Nanobody design against small ribosomal subunit protein uS8

The target is small ribosomal subunit protein uS8 from Candidatus Vogelbacteria.

Target sequence: MTSTDPISNMIIALKNAGMVNKPSTTLPSSKLRLAIAELLVRQGYLDGITKKGKGVKRFMELSLAYKNGKPRIVDVRRVSKPSRRIYKGVRDILSIRQGHGLAVYSTPAGLLTGSEARKANVGGELLFTLW

Starting nanobody, numbered sequentially along its chain: EVQLLESGGGLVQPGGSLRLSCAASGRTDDILAMGWFRQAPGKGREFVATIRLYNGRTYYGDSVKGRFTISRDNSKNTAYLQMNSLRAEDTAVYYCAASSIIIPGPLPPEKYEYWGQGTQVTVSS

In silico complex, binder last:
């Protein structure tokens, strides 16, 4: 397999870590992964990011958020894939009830949730949803 | 392995302004946040401001909100604290701090890994 989907790998790792009640999971550091991780921290799905590494390789330790002993990240769904990109205009932004998950978009204004994208009146590529 | 060097402190009259600088050197590519704390005589260390280097998001202590502005120049690995409308109670040693950690709010001082030597700010008429 010569191609990968780093977004899919990241969100699946977060789901899997939550399923087994791990306090954190570690991923290679990159600009894209850091941007996603910081979005999840500000949205309450992660408790923190610690950048670290050994030698020349840099990693991120992502602290998972739990509520009442249950992970805030229950399930994930990759929407736009490298082989098939999915774009949404502002009118097509997914409506998700508060506290029932989020949709993450790549927009000209950066990585935004659906509610942030609607507020900024921009559309974008729907990267993934999580619940 | 990260060194922080503060500059810009000094003596200023009430109502005046100062700009502090904190230059980071060494292994700076893991730093995710920089901030300022201060310690007045006989008091504990007080949070002043922090900035996330990746996206520029800022947090301020209640006593300085609206008067102080933290900023960064990533090309110089430098954080700045613009202090306006200075008061006598702002007199303190100001410490720069840096961390490889992000949490939802401002980072508590015990989580900052790197600290500068401090620069004195004195506000006196």
């Amino acid at each position: 397999m010569t191609s990968t989907d780093p977004i899919s790998n990241m969100i699946i790792a977060l789901k899997n870590a939550g399923m087994v009640n791990k306090p954190s999971t570690t991923l290679p550091s990159s600009k894209l992964r850091l941007a996603i991780a910081e979005l999840l921290v500000r949205q309450g799905y992660l408790d923190g990011i610690t950048k670290k590494g050994k030698g020349v390789k840099r990693f991120m330790e992502l602290s998972l958020a739990y509520k009442n002993g249950k992970p805030r990240i229950v399930d994930v769904r990759r929407v736009s894939k490298p082989s098939r990109r999915i774009y949404k205009g502002v009118r097509d932004i997914l409506s998700i009830r508060q506290g029932h998950g989020l949709a993450v978009y790549s927009t000209p204004a950066g990585l935004l949730t659906g509610s942030e994208a609607r507020k900024a009146n921009v559309g974008g590529e729907l990267l993934f949803t999580l619940w | 392995e990260v060194q922080l060097l503060e500059s810009g402190g000094g003596l200023v009259q009430p109502g005046g302004s100062l700009r502090l600088s904190c230059a980071a050197s060494g292994r700076t590519d893991d730093i995710l946040a920089m901030g300022w704390f201060r310690q007045a005589p006989g008091k504990g260390r007080e949070f002043v401001a922090t900035i996330r280097l990746y996206n520029g998001r800022t947090y301020y202590g209640d006593s300085v909100k609206g008067r102080f502005t933290i900023s960064r120049d990533n090309s110089k690995n430098t954080a700045y604290l613009q202090m306006n409308s200075l008061r006598a109670e702002d007199t303190a040693v100001y410490y720069c701090a840096a961390s490889s950690i992000i949490i939802p709010g401002p980072l508590p001082p015990e989580k900052y890994e790197y600290w500068g030597q401090g620069t004195q700010v004195t506000v006196s008429s």

All structures and binding effects here are computed rather than measured, and they may be mistaken.

The first trial makes the swap I102->V in CDR3 of the starting design, which is the reference until a variant outperforms it. Binder I102 rests against target I49, and their backbones share a hydrogen bond. The expectation is that the swap weakens binding. The variant has no reliable bound structure, so its contacts are unknown. Valine is one carbon shorter and may cover I49 less well.

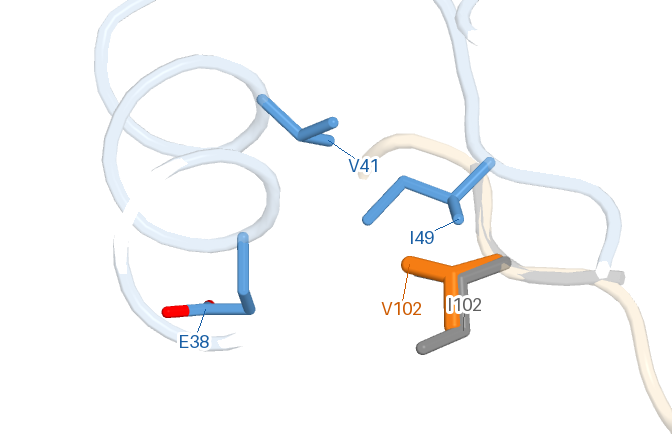
Binder I102->V near target E38, V41 and I49, with the old side chain gray, the new one orange and the target residues blue. In every panel, a dashed line is a polar contact in that particular model; the description keeps to bonds found in a majority of the models.

Trial 2 makes L32->G in CDR1, where the binder's leucine lies against target L34 and K51. With this swap, binding is expected to be compromised. The model cannot place the variant with confidence. Glycine removes a hydrophobic side chain and loosens the backbone, and either could be responsible. The reference keeps L32.

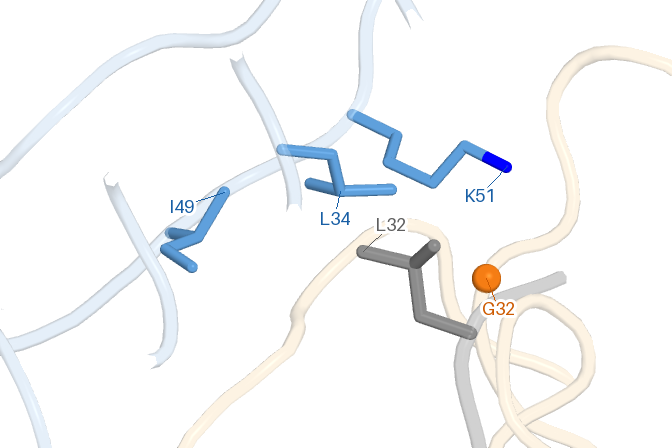
Binder L32->G near target L34, I49 and K51.

Trial 3, I102->F, puts an aromatic ring in place of the binder isoleucine that meets target I49. This variant is predicted to bind worse, and no dependable pose emerges. Since both a smaller and a larger hydrophobic residue lose ground, the site seems to select for shape. I102 stays.

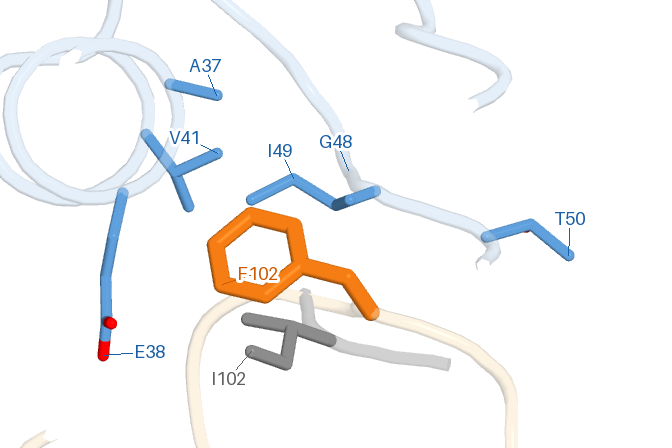
Binder I102->F, laid onto the earlier design's pose, among target A37, E38, V41, G48, I49 and T50.

Trial 4 is S100->W in CDR3. Binder S100 touches target K51 and hydrogen bonds to its backbone through both main chain and side chain. The model says the swap weakens the interface, and it offers no convincing complex. A bulky indole may not fit where two backbones run so close. The swap is discarded.

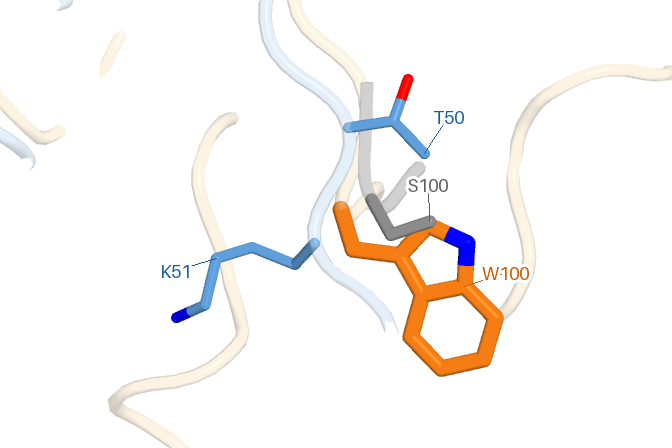
Binder S100->W beside target T50 and K51.

Trial 5 tries P104->W, replacing a CDR3 proline that sits against target V41. Binding drops, according to the model, and the variant's placement is uncertain. Proline may help hold the loop's shape, or tryptophan may simply be too large. The reference is unchanged.

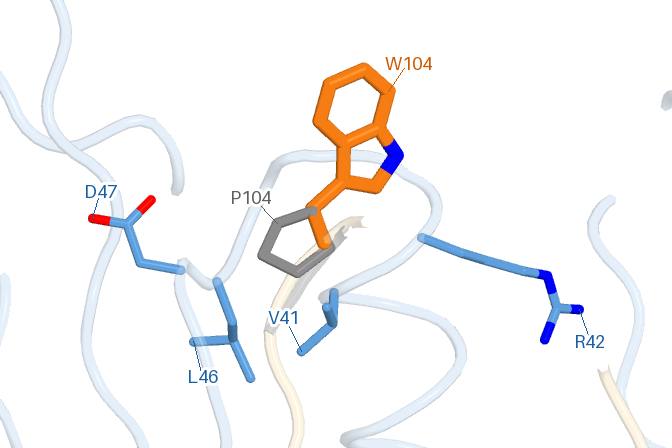
Binder P104->W near target V41, R42, L46 and D47.

Trial 6 moves to CDR2 with Y54->D, where the binder's tyrosine contacts target A35 on a helix. The predicted effect is weaker binding. There is no trustworthy pose to inspect, but aspartate would plausibly bring a negative charge to a nonpolar patch beside the acidic target E38. Aspartate is not adopted.

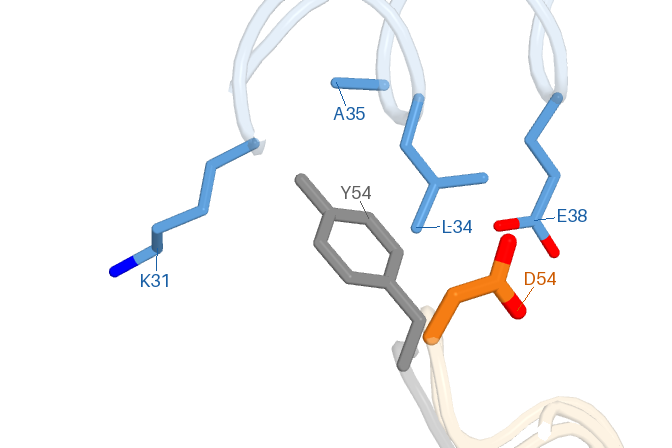
Binder Y54->D, laid onto the earlier design's pose, near target K31, L34, A35 and E38.

Trial 7 makes Y54->V, replacing the same binder tyrosine over target A35. Binding is expected to be greatly improved. V54 nestles against target L34, A35 and E38. Elsewhere, binder L32 gains a contact with target I49, while binder I101 leaves target T50. A compact, uncharged side chain seems to let the binder settle more snugly on the helix. This variant becomes the reference.

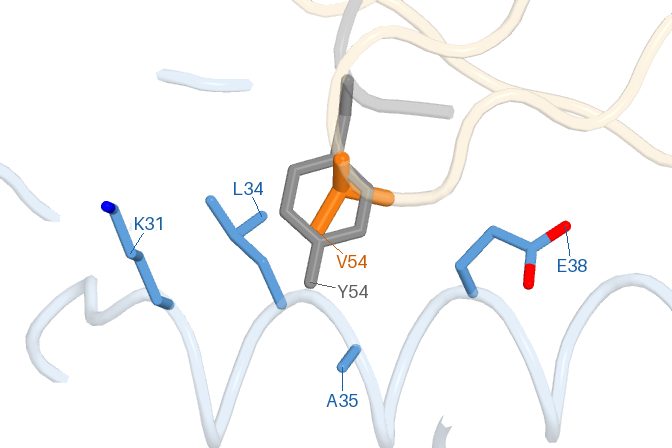
Binder Y54->V facing target K31, L34, A35 and E38.

Trial 8 is R52->K in CDR2. In the current reference, binder R52 only grazes target E38. The swap is predicted to make the nanobody bind far worse. The lysine finds no lasting partner, binder L32 loses target I49, and binder V54 loses target A35, although binder I101 regains target T50. Positive charge alone is apparently insufficient, and arginine's longer reach and broad guanidinium group may help position the surrounding loops. R52 is retained.

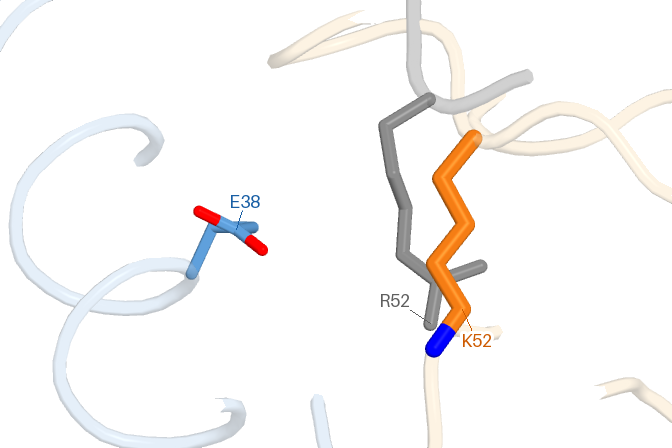
Binder R52->K near target E38.

Trial 9 makes S100->N. In this reference, binder S100 holds target K51 only through a hydrogen bond between their backbones. The model indicates a stronger interface. N100 preserves that bond and adds one from its side chain to the K51 backbone. The amide probably reaches a little farther than serine without the bulk of tryptophan. N100 joins V54 in the reference.

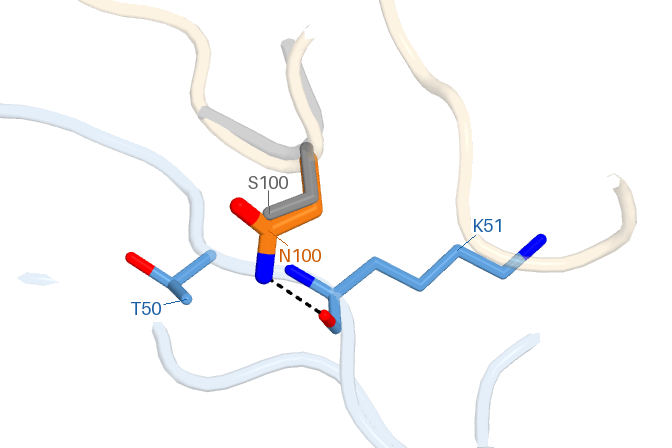
Binder S100->N beside target T50 and K51.

Trial 10 tries A33->V at a CDR1 position with no persistent target contact. Predicted binding rises. V33 makes no such contact either, but binder I102 now touches target V41, and binder P104 loses a contact with target D47. These shifts do not clearly explain the gain, though valine may support the loops from within the nanobody. V33 is carried into the reference.

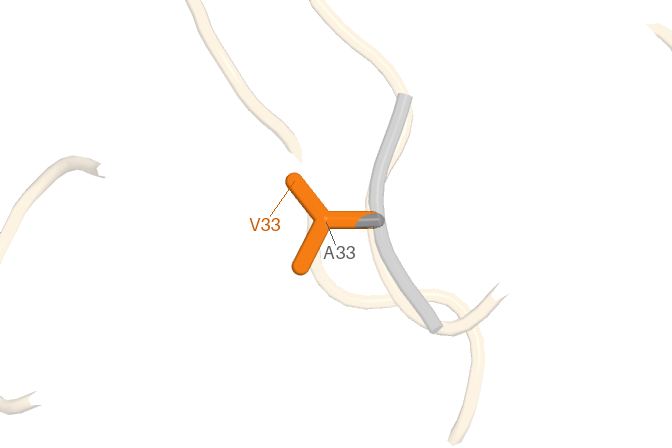
Binder A33->V, with no target residue close enough to be drawn.

Trial 11, V54->Y, restores the starting tyrosine where the binder's valine meets target L34, A35 and E38. The swap is expected to weaken binding sharply. Y54 touches the same residues and hydrogen bonds to E38, which also gains a salt bridge from binder R57. However, binder D29, L32 and I102 lose their packing against target R58, I49 and V41, respectively. The large ring appears to make local contacts at the expense of the wider fit. V54 stays.

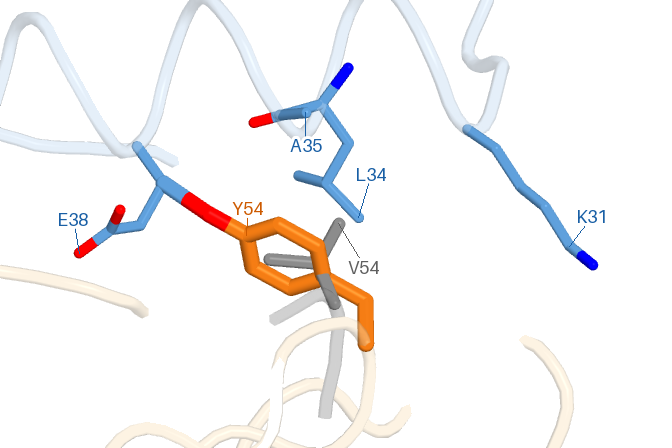
Binder V54->Y facing target K31, L34, A35 and E38.

Trial 12 makes D30->Y in CDR1, where the binder's aspartate forms a salt bridge with target R58. With this swap, predicted binding is about the same. Y30 gives up the bridge and lies against target K51 and K52, so the new packing may roughly repay the lost charge pair. The reference keeps D30.

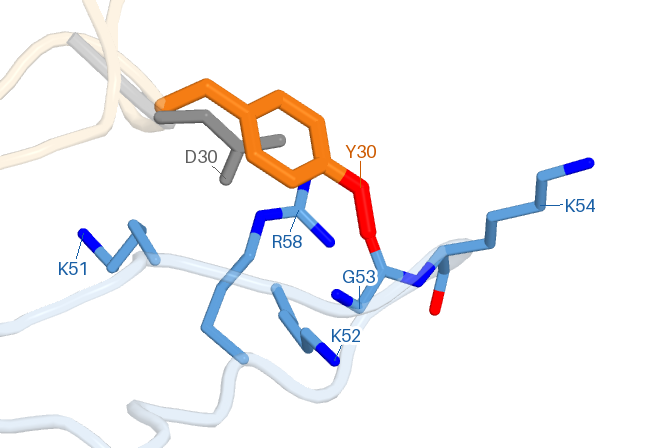
Binder D30->Y near target K51, K52, G53, K54 and R58.

Trial 13 is N100->S, returning to serine where the binder's asparagine bonds to the backbone of target K51 through both main chain and side chain. The variant is computed to bind worse. Only the bond between backbones survives, which supports the idea that the amide's bond is useful with V33 present too. N100 is kept.

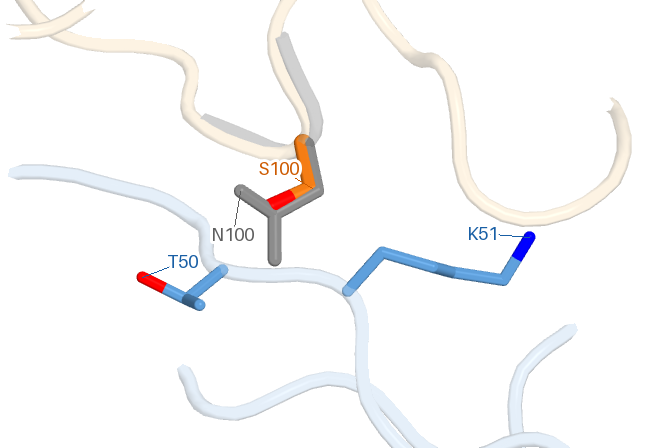
Binder N100->S beside target T50 and K51.

Trial 14 makes L32->Y, at the binder leucine that contacts target L34, I49 and K51. The model points to a weaker interface. Y32 keeps those partners and adds target T50, but binder N100 loses its side-chain bond to target K51, and binder D29 no longer rests on target R58. Taken with the glycine trial, this suggests that the site suits a medium-sized hydrophobic residue. L32 remains.

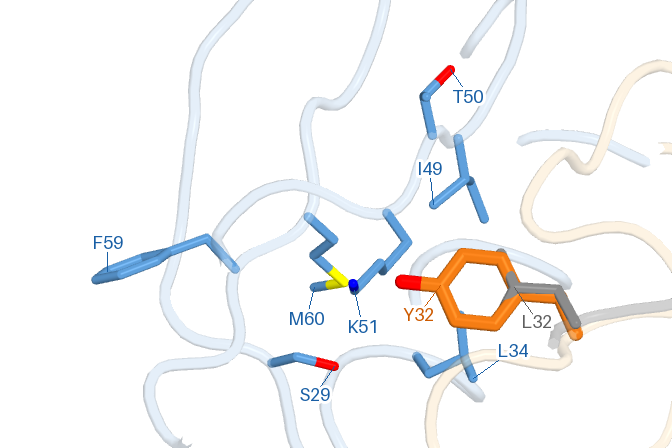
Binder L32->Y among target S29, L34, I49, T50, K51, F59 and M60.

Trial 15 tries N55->D in CDR2, where the binder's asparagine hydrogen bonds to target E38. Modelled binding drops steeply. D55 sets a negative charge beside E38, and binder R52 loses both its packing and its salt bridge with that glutamate. Binder L32 also loses target I49, and new contacts from binder I102 to target E38 and binder P104 to target D47 do not compensate. The likely cause is that a hydrogen bond donor has become a repelling carboxylate. The reference keeps N55.

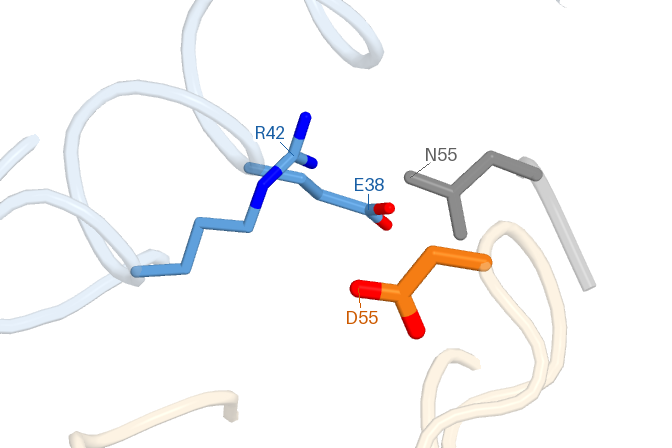
Binder N55->D near target E38 and R42.

The best design overall is Y54->V + S100->N + A33->V. It is predicted to bind far better than the starting nanobody, and its interface is modelled with confidence.

Final sequence: EVQLLESGGGLVQPGGSLRLSCAASGRTDDILVMGWFRQAPGKGREFVATIRLVNGRTYYGDSVKGRFTISRDNSKNTAYLQMNSLRAEDTAVYYCAASNIIIPGPLPPEKYEYWGQGTQVTVSS

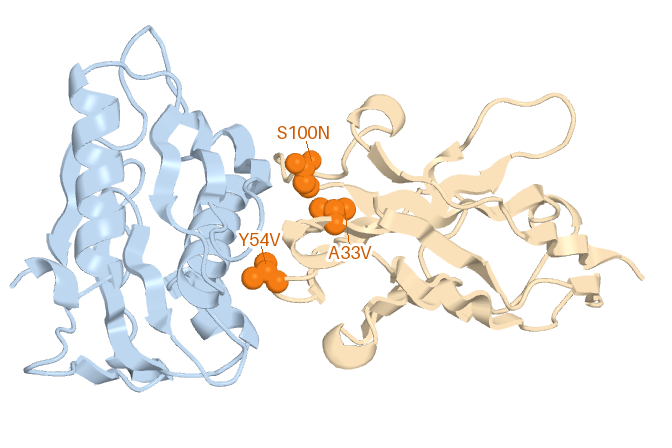
The whole final complex, with the target pale blue, the binder pale orange and the side chains that differ from the start as orange spheres.

Against this target, the predictions favor a binder that pairs with the strand carrying I49 and K51 while fitting closely against the neighboring helix. On the strand, binder N100 and I102 supply backbone hydrogen bonds, reinforced by the small amide of N100. Modest hydrophobic side chains at binder L32, V54, I102 and P104 cover target L34, A35, V41 and I49, and valine at binder position 33 seems to help indirectly. Target E38 is best served by arginine at binder position 52 and a neutral donor at 55, while binder position 30 accepts either aspartate or tyrosine.

The predictions disfavor aromatic bulk at binder positions 32, 54, 100, 102 and 104, trimming L32 or I102, lysine at 52, and negative charge at 54 or 55. An added contact is worth little if it unsettles the fit elsewhere.